The target was a DUF2203 family protein from the Nitrospinae/Tectomicrobia group, possibly a single domain of it: MSKKYFTVEEANRLLPEIIPILRRLMRLHRSISTIAPREVKRLARSRAQNGGSAQGNRYLHDYRQFRSWLLRLQEMGVLLKDVEQGLIDFPHLREGREVYLCWQLGEKGITYWHEIHAGYAGRQPL

The starting design was a 71-residue minibinder: SDDLRERVRRALGEEFGTPEIVLYLLRGDDVDDGDDPTVIELRRAARAYFEAESLAEMAAALDRIEEILER

Folding the sequences together gives this model.
């Protein structure tokens, strides 16, 4: 098993690395979200017919970058819960059971936790 | 399963792009669907989209997701 549990201190030490990754994910998400699923299919046909389009090339490039940065977060063992609001959870053990440390972009450090299924709305102070 | 279909359909619809589908379907902790074959197939198709290396592979994954939702 390769599941990582973070202490509050470990999670706080990662925030300087997480913040720039998260900001890139938010920007890339805005870019790729301008393209609806049916438009992806249209862009795929354009590439097959005529070598592609600038819109299709940009979408594919941005999507690959988004995937790469998202995989980087997953390798660090952190969970992106809401890319638009910049919400990150960290697996954590509290009194022997699994919970999430909860952090949102703009907060100074890790000061909240919640039950796995409670989400941001159910978060409590440490 | 009708609740899941509606949630996926909403995620594919007017408000969200394809990355939101991937994020939604890979967040297994918030969704307790057990071993529902439809959920398993949707996750596999969403993963295929996520791992795609071309627009053609993305389009095929989207076609697969739409097919599953039409059941």
């Amino acid at each position: 098993m390769s599941k990582k549990y973070f202490t509050v201190e470990e999670a706080n030490r990662l925030l300087p690395e997480i913040i720039p990754i998260l900001r890139r994910l938010m920007r890339l998400h805005r870019s790729i979200s301008t393209i609806a699923p049916r438009e992806v299919k249209r862009l795929a046909r354009s590439r097959a017919q005529n070598g592609g389009s600038a819109q299709g090339n940009r979408y594919l490039h941005d999507y690959r970058q988004f995937r790469s940065w998202l995989l980087r977060l997953q390798e660090m063992g952190v969970l992106l819960k809401d890319v638009e609001q910049g919400l990150i959870d960290f697996p954590h053990l509290r009194e022997g059971r699994e919970v999430y440390l909860c952090w949102q972009l703009g907060e100074k450090g890790i000061t909240y936790w919640h039950e796995i299924h409670a989400g941001y709305a159910g978060r409590q102070p440490l | 399963s009708d609740d899941l279909r509606e949630r996926v359909r909403r995620a594919l619809g007017e408000e969200f792009g394809t990355p939101e589908i991937v994020l939604y379907l890979l967040r297994g902790d918030d969704v307790d669907d057990g071993d529902d074959p439809t959920v398993i197939e949707l996750r596999r198709a969403a993963r295929a989209y996520f791992e795609a290396e071309s627009l053609a592979e993305m389009a095929a994954a989207l076609d697969r997701i739409e097919e599953i939702l039409e059941r």

The site was mostly helical. In the starting model, binder helix 2 lay against target H29, I32 and F66, helix 3 against Y63, R67, L70 and L71, and helix 4 along P37 to A44 and G56 to Y63. The target's basic residues K41, R67 and K81 met acidic side chains on the binder. All structures and binding effects here were computed, and would need experiments to confirm them. Each round made one substitution in the parent sequence, meaning the best design up to that point.

Round 1 changed L to H at position 55, in binder helix 4, where the leucine sat among target L43, A44, G56 and Y59. Relative to the parent sequence, the variant was predicted to bind worse, and it was dropped. Histidine reached L60 and hydrogen bonded to the G56 backbone, but lost Y59. A flat, polar ring probably suited this hydrophobic patch less well than leucine did.

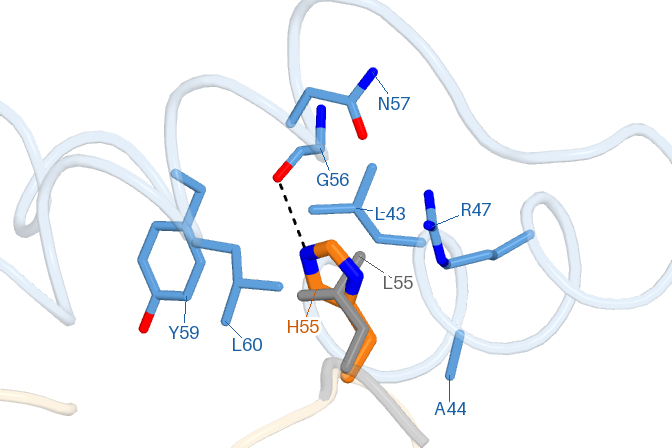
L to H at position 55, with the old side chain gray, the new one orange, and target residues including L43, A44, G56, Y59 and L60 blue. Each close-up shows one of several predicted models, with close polar atoms joined by dashes; a bond that most other predictions lack is treated as absent in the text.

Round 2 changed D to W at position 29, a loop residue that hydrogen bonded with target Y100 and, through a backbone interaction, H117. With tryptophan introduced, the modelled complex was about as tight as before, and the parent sequence stood. Tryptophan found no lasting partner on the target, which suggested that the aspartate's bonds had contributed little.

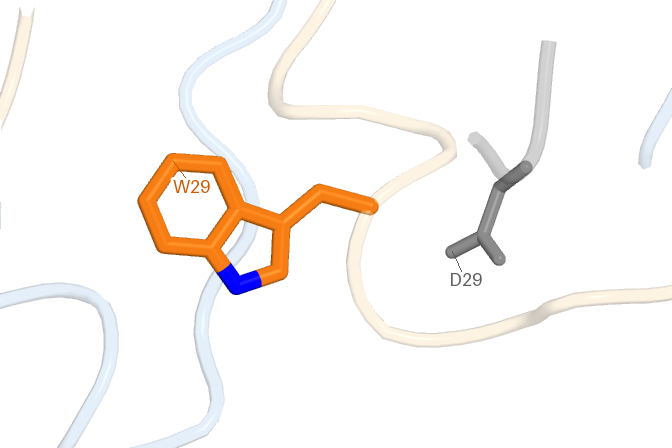
D to W at position 29, with the old binder superimposed on the new pose and no target residue near enough to draw.

Round 3 changed R to K at position 27, in helix 2, where the arginine lay near another positive charge, target K81. The variant kept about the same predicted affinity and was not adopted. Lysine only grazed K81, while binder F50 picked up a backbone hydrogen bond with target Y63. Since the charge stayed positive, any repulsion may have changed little.

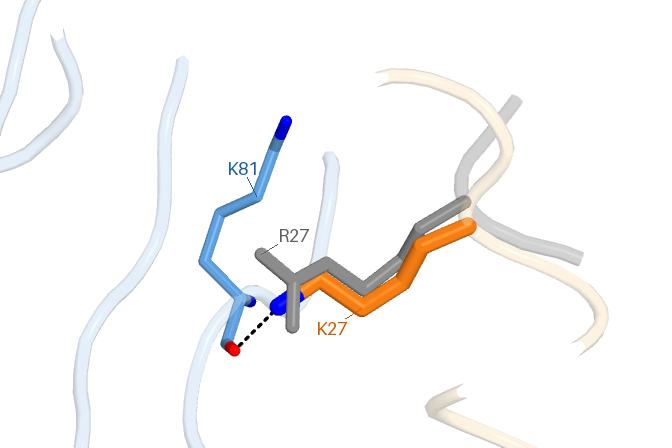
R to K at position 27, shown with target K81.

Round 4 changed P to I at position 19, in helix 2, where the proline rested on target I32 and F66. This design was predicted to bind better than the parent sequence and took its place. Isoleucine kept both partners and added S33 and Y63. Nearby, binder T18 formed hydrogen bonds with the backbone of target I35, and binder I21 settled against target P37. The larger, branched side chain probably filled the hydrophobic surface better, and removing proline may also have let the neighboring backbone move closer.

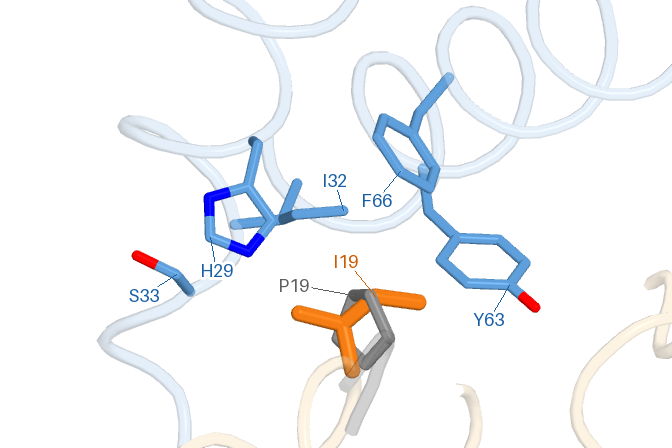
P to I at position 19, among target H29, I32, S33, Y63 and F66.

Round 5 changed E to A at position 53, a loop residue with a salt bridge to target R67 and a backbone hydrogen bond with R64. With alanine in place, the computed complex was weaker, so glutamate stayed. The backbone bond survived but the salt bridge did not, pointing to the charge pair as the likely loss.

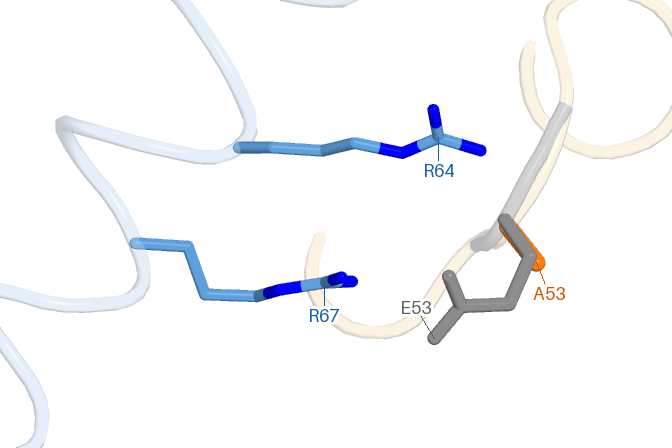
E to A at position 53, beside target R64 and R67.

Round 6 changed A to E at position 56, in helix 4, where the alanine just brushed target A44. Predicted affinity held roughly steady, and the substitution was left out. Glutamate lay against target R47 and formed a salt bridge with it, and binder E20 gained packing against target H29. An ion pair at the rim of an interface may do little more than repay the cost of displacing water from its charges.

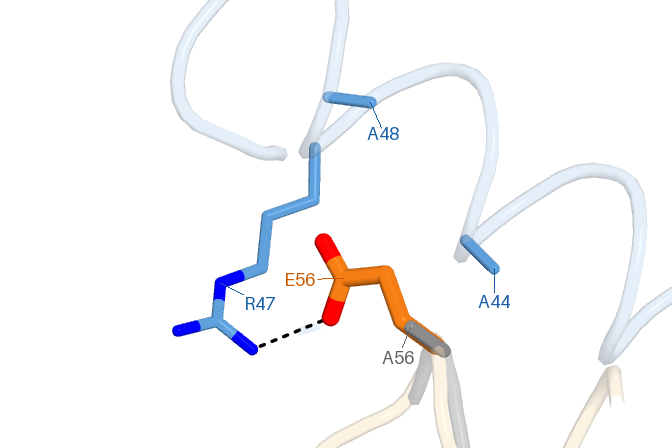
A to E at position 56, near target A44, R47 and A48.

Round 7 changed E to V at position 15, a loop residue that formed a salt bridge with target R38. Relative to the parent sequence, the variant was expected to bind worse, and it was discarded. Valine made no consistent contact with the target, and binder T18 lost its packing against target P37. The charge pair had probably helped hold this loop and the start of helix 2 in place.

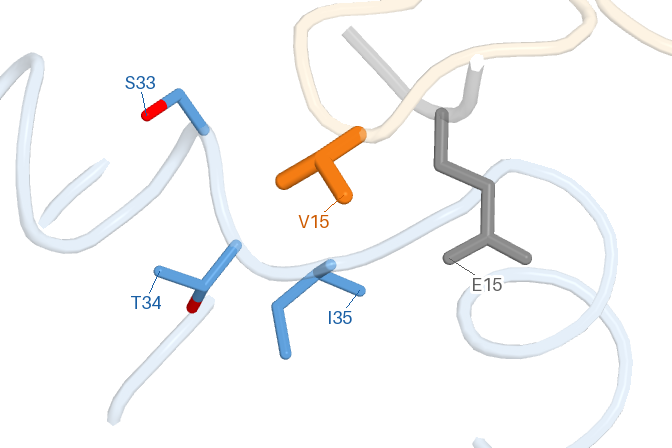
E to V at position 15, with the old binder overlaid on the new pose and target S33, T34 and I35 drawn.

Round 8 changed L to F at position 55, returning to the leucine that touched target L43, A44, G56 and Y59. When phenylalanine was introduced, the modelled complex was weaker, and leucine was retained. The ring kept all those neighbors and added L60. Elsewhere, binder E20 gained packing against target H29, while binder T18 came away from target P37. Together with the histidine result, this suggested that shape mattered as well as hydrophobicity, with a rigid ring fitting less comfortably than leucine.

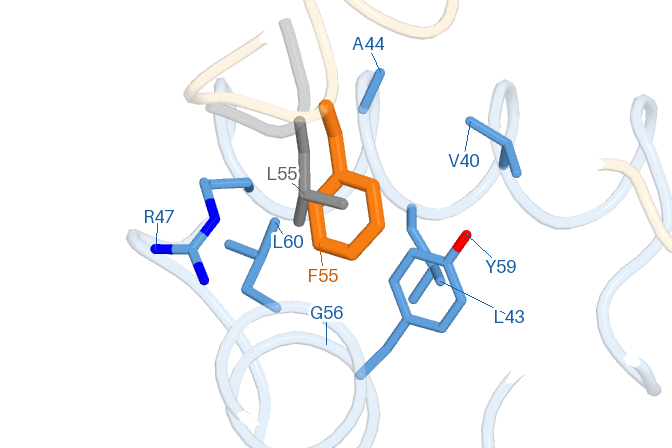
L to F at position 55, among target residues including L43, A44, G56, Y59 and L60.

Round 9 changed L to W at position 62, in helix 4, where the leucine lay against target P37 and V40. The variant lost predicted affinity and was set aside. Tryptophan held on to P37 but not V40. Binder L12 also lost P37, binder T18 lost its hydrogen bonds to target I35, and binder R27 came near the like charge of target K81. The bulky indole probably wedged the surrounding interface apart.

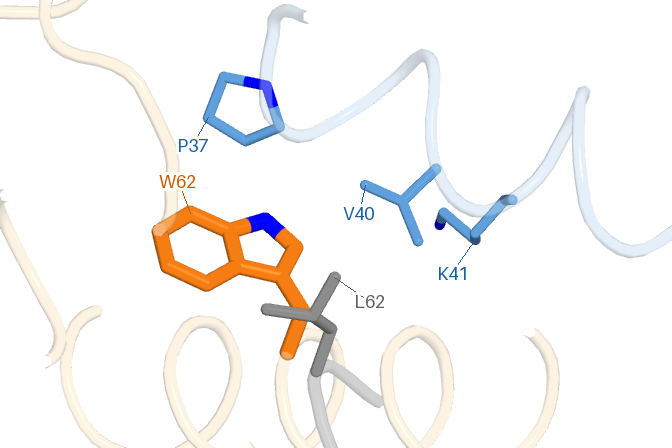
L to W at position 62, next to target P37, V40 and K41.

Round 10 changed G to P at position 17, in the loop before helix 2, where the glycine made only glancing contact with target S33, I35 and A36. The design was predicted to bind better than the parent sequence and replaced it, carrying both P17 and I19 forward. Proline packed against target S33, a contact that binder I19 gave up. Binder E15, E20 and L55 also gained packing against target R38, H29 and L60, respectively. Proline restricts the backbone far more than glycine does, so it may have held the loop in a shape suited to binding.

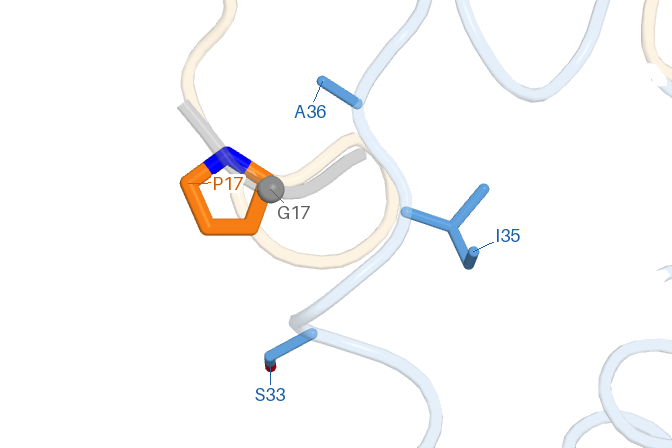
G to P at position 17, alongside target S33, I35 and A36.

Round 11 changed D to E at position 30, a loop residue that by then only skimmed target I116. With glutamate introduced, the computed complex was essentially no different in strength, and aspartate stayed. The longer side chain had no stable partner on the target. As at position 29, this loop seemed to contribute little.

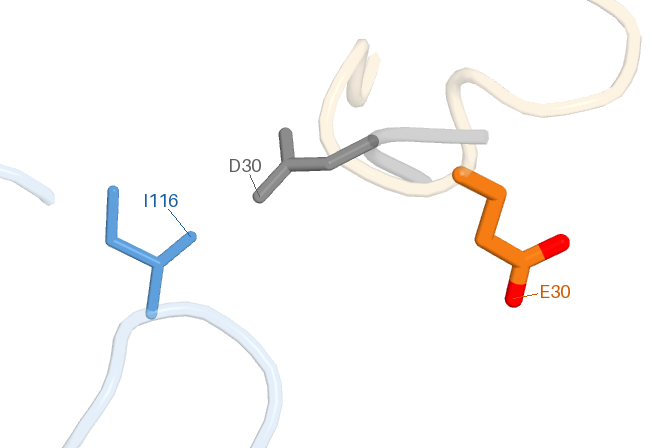
D to E at position 30, shown with target I116.

Round 12 changed M to Q at position 58, in helix 4, where the methionine nestled against target Y59, L60 and Y63. The variant suffered a large loss of predicted affinity and was rejected. Glutamine made only faint contact with those residues and V40, while binder T18 lost its packing against target P37 and binder L55 lost target L60. The two side chains are similar in length, so the likely cause was a polar amide placed against a hydrophobic, aromatic surface.

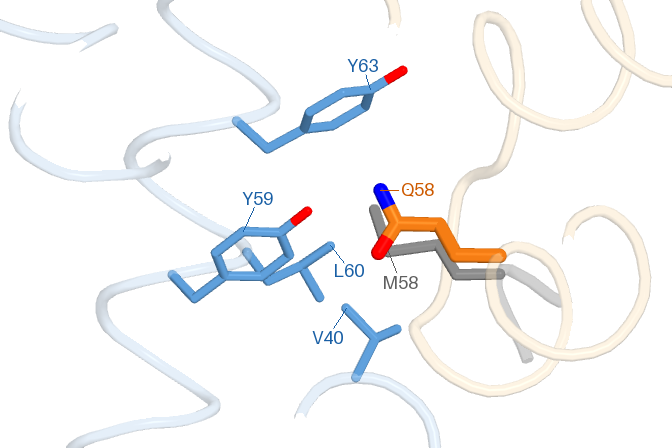
M to Q at position 58, facing target V40, Y59, L60 and Y63.

Round 13 again changed A to E at position 56, now with P17 in the binder; the alanine still scarcely reached target A44. Relative to the parent sequence, predicted binding was about the same, and alanine remained. The packing and salt bridge with target R47 reappeared, while binder L55 lost target L60. Once more the added ion pair seemed to bring no net benefit.

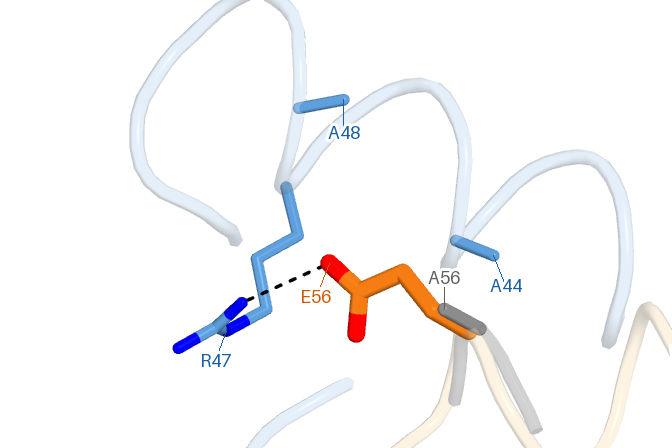
A to E at position 56 in the P17 background, with target A44, R47 and A48.

Round 14 changed E to D at position 53, shortening the residue that paired with target R67 and made a backbone hydrogen bond with R64. With aspartate in place, the modelled complex was about equally tight, and the parent sequence was kept. Both interactions persisted. Set beside the alanine result, this implied that negative charge mattered here more than side-chain length.

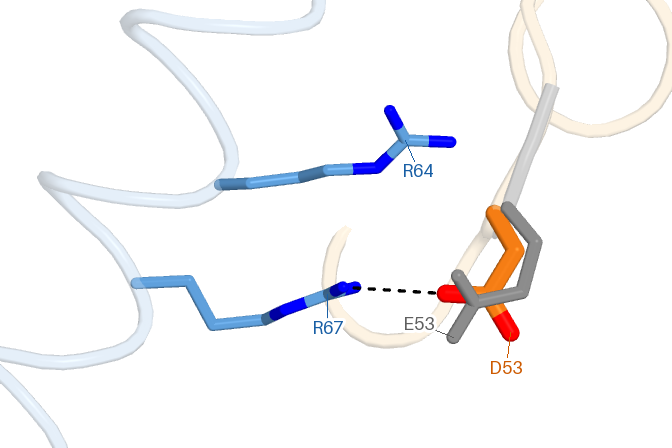
E to D at position 53, beside target R64 and R67.

Round 15 changed L to Y at position 12, in helix 1, where the leucine touched target P37. The variant roughly kept its predicted affinity and was not carried forward. Tyrosine also lay against P37, although binder E15 and L55 lost packing against target R38 and L60, respectively. Either side chain apparently offered the proline enough nonpolar surface.

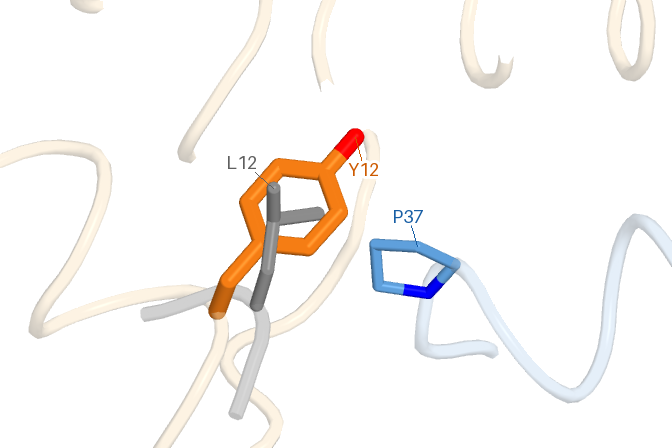
L to Y at position 12, next to target P37.

Round 16 changed D to E at position 63, in helix 4, where the aspartate formed a salt bridge with target K41. The design was expected to bind much like the parent sequence, which stayed in place. Glutamate hardly engaged K41, and binder L55 lost target L60. The bridge may have been dispensable because binder E66 also paired with that lysine.

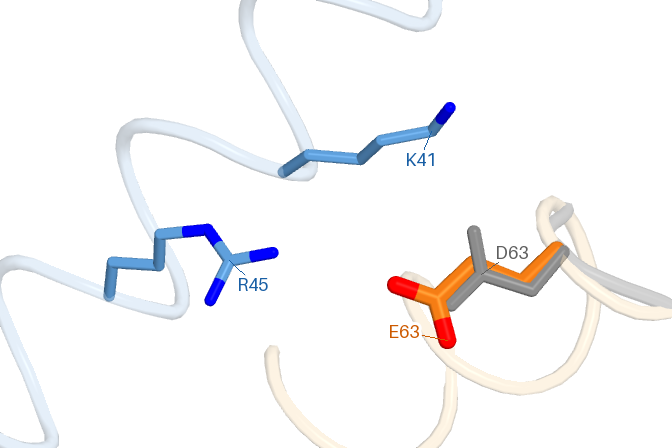
D to E at position 63, near target K41 and R45.

Round 17 changed A to S at position 59, in helix 4, where the alanine sat against target K41. When serine was introduced, the computed complex was neither clearly tighter nor weaker, so alanine was kept. Serine made the same contact, and was probably small enough to fit without disturbing its neighbors.

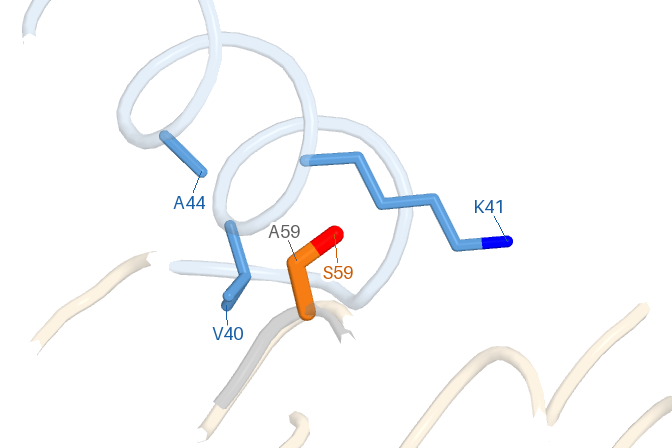
A to S at position 59, opposite target V40, K41 and A44.

Round 18 changed E to L at position 20, in helix 2. The glutamate leaned on target H29 and hydrogen bonded to it, but also lay near the negative charge of target E84. The variant lost predicted affinity and was dropped. Leucine kept the packing against H29 without the hydrogen bond. Binder E15 lost its salt bridge to target R38 and binder T18 its packing against target P37, while binder D30 gained a salt bridge to target K81 and a hydrogen bond to Y100. The bond to H29 may have been worth more than relief from the nearby like charge.

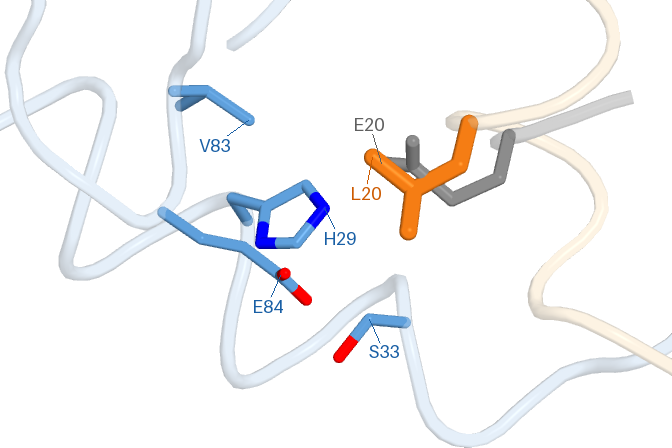
E to L at position 20, among target H29, S33, V83 and E84.

Round 19 changed A to L at position 56, where the alanine made only marginal contact with target A44. Relative to the parent sequence, the variant was predicted to bind about the same, and it was not adopted. Leucine packed against A44, and binder D29 gained a salt bridge to target K81. With neither glutamate nor leucine making a clear difference, this position was probably peripheral.

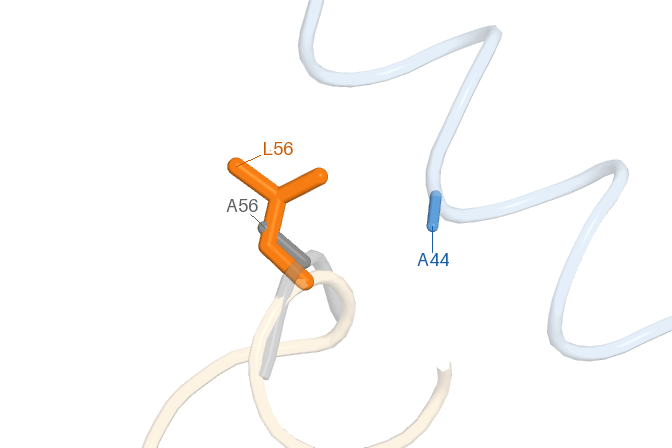
A to L at position 56, beside target A44.

The best design overall came from round 10 and combined P to I at position 19 with G to P at position 17: SDDLRERVRRALGEEFPTIEIVLYLLRGDDVDDGDDPTVIELRRAARAYFEAESLAEMAAALDRIEEILER

It was predicted to bind far better than the starting design, and its interface was modelled with confidence.

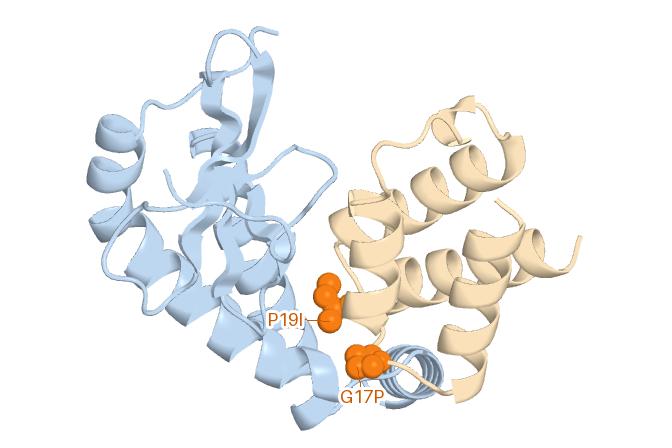
The whole final complex, with the target pale blue, the binder pale orange and the substituted side chains P17 and I19 as orange spheres.

For this target, the predictions favored a binder with well-fitted nonpolar side chains in helix 4: M58 against target Y59, L60 and Y63, L55 between target L43 and Y59, and L62 on target P37 and V40. Around the start of helix 2, they preferred proline to glycine at position 17, and isoleucine to proline at position 19, facing target I32, Y63 and F66. Binder T18 bonded to the target backbone at I35 and A36, and binder Y49 and F50 covered target Y63, R67, L70 and L71, though these binder positions were never varied.

Among the polar contacts, the predictions favored glutamate at position 15 for target R38, glutamate at position 20 for target H29, and either acidic residue at position 53 for target R67. They were largely indifferent to the substitutions tried at binder positions 12, 27, 29, 30, 56, 59 and 63, even when these added a salt bridge. The changes they argued against were nonpolar replacements for the acids at 15, 20 and 53, rings at 55, tryptophan's bulk at 62 and, most strongly, a polar amide in place of methionine at 58.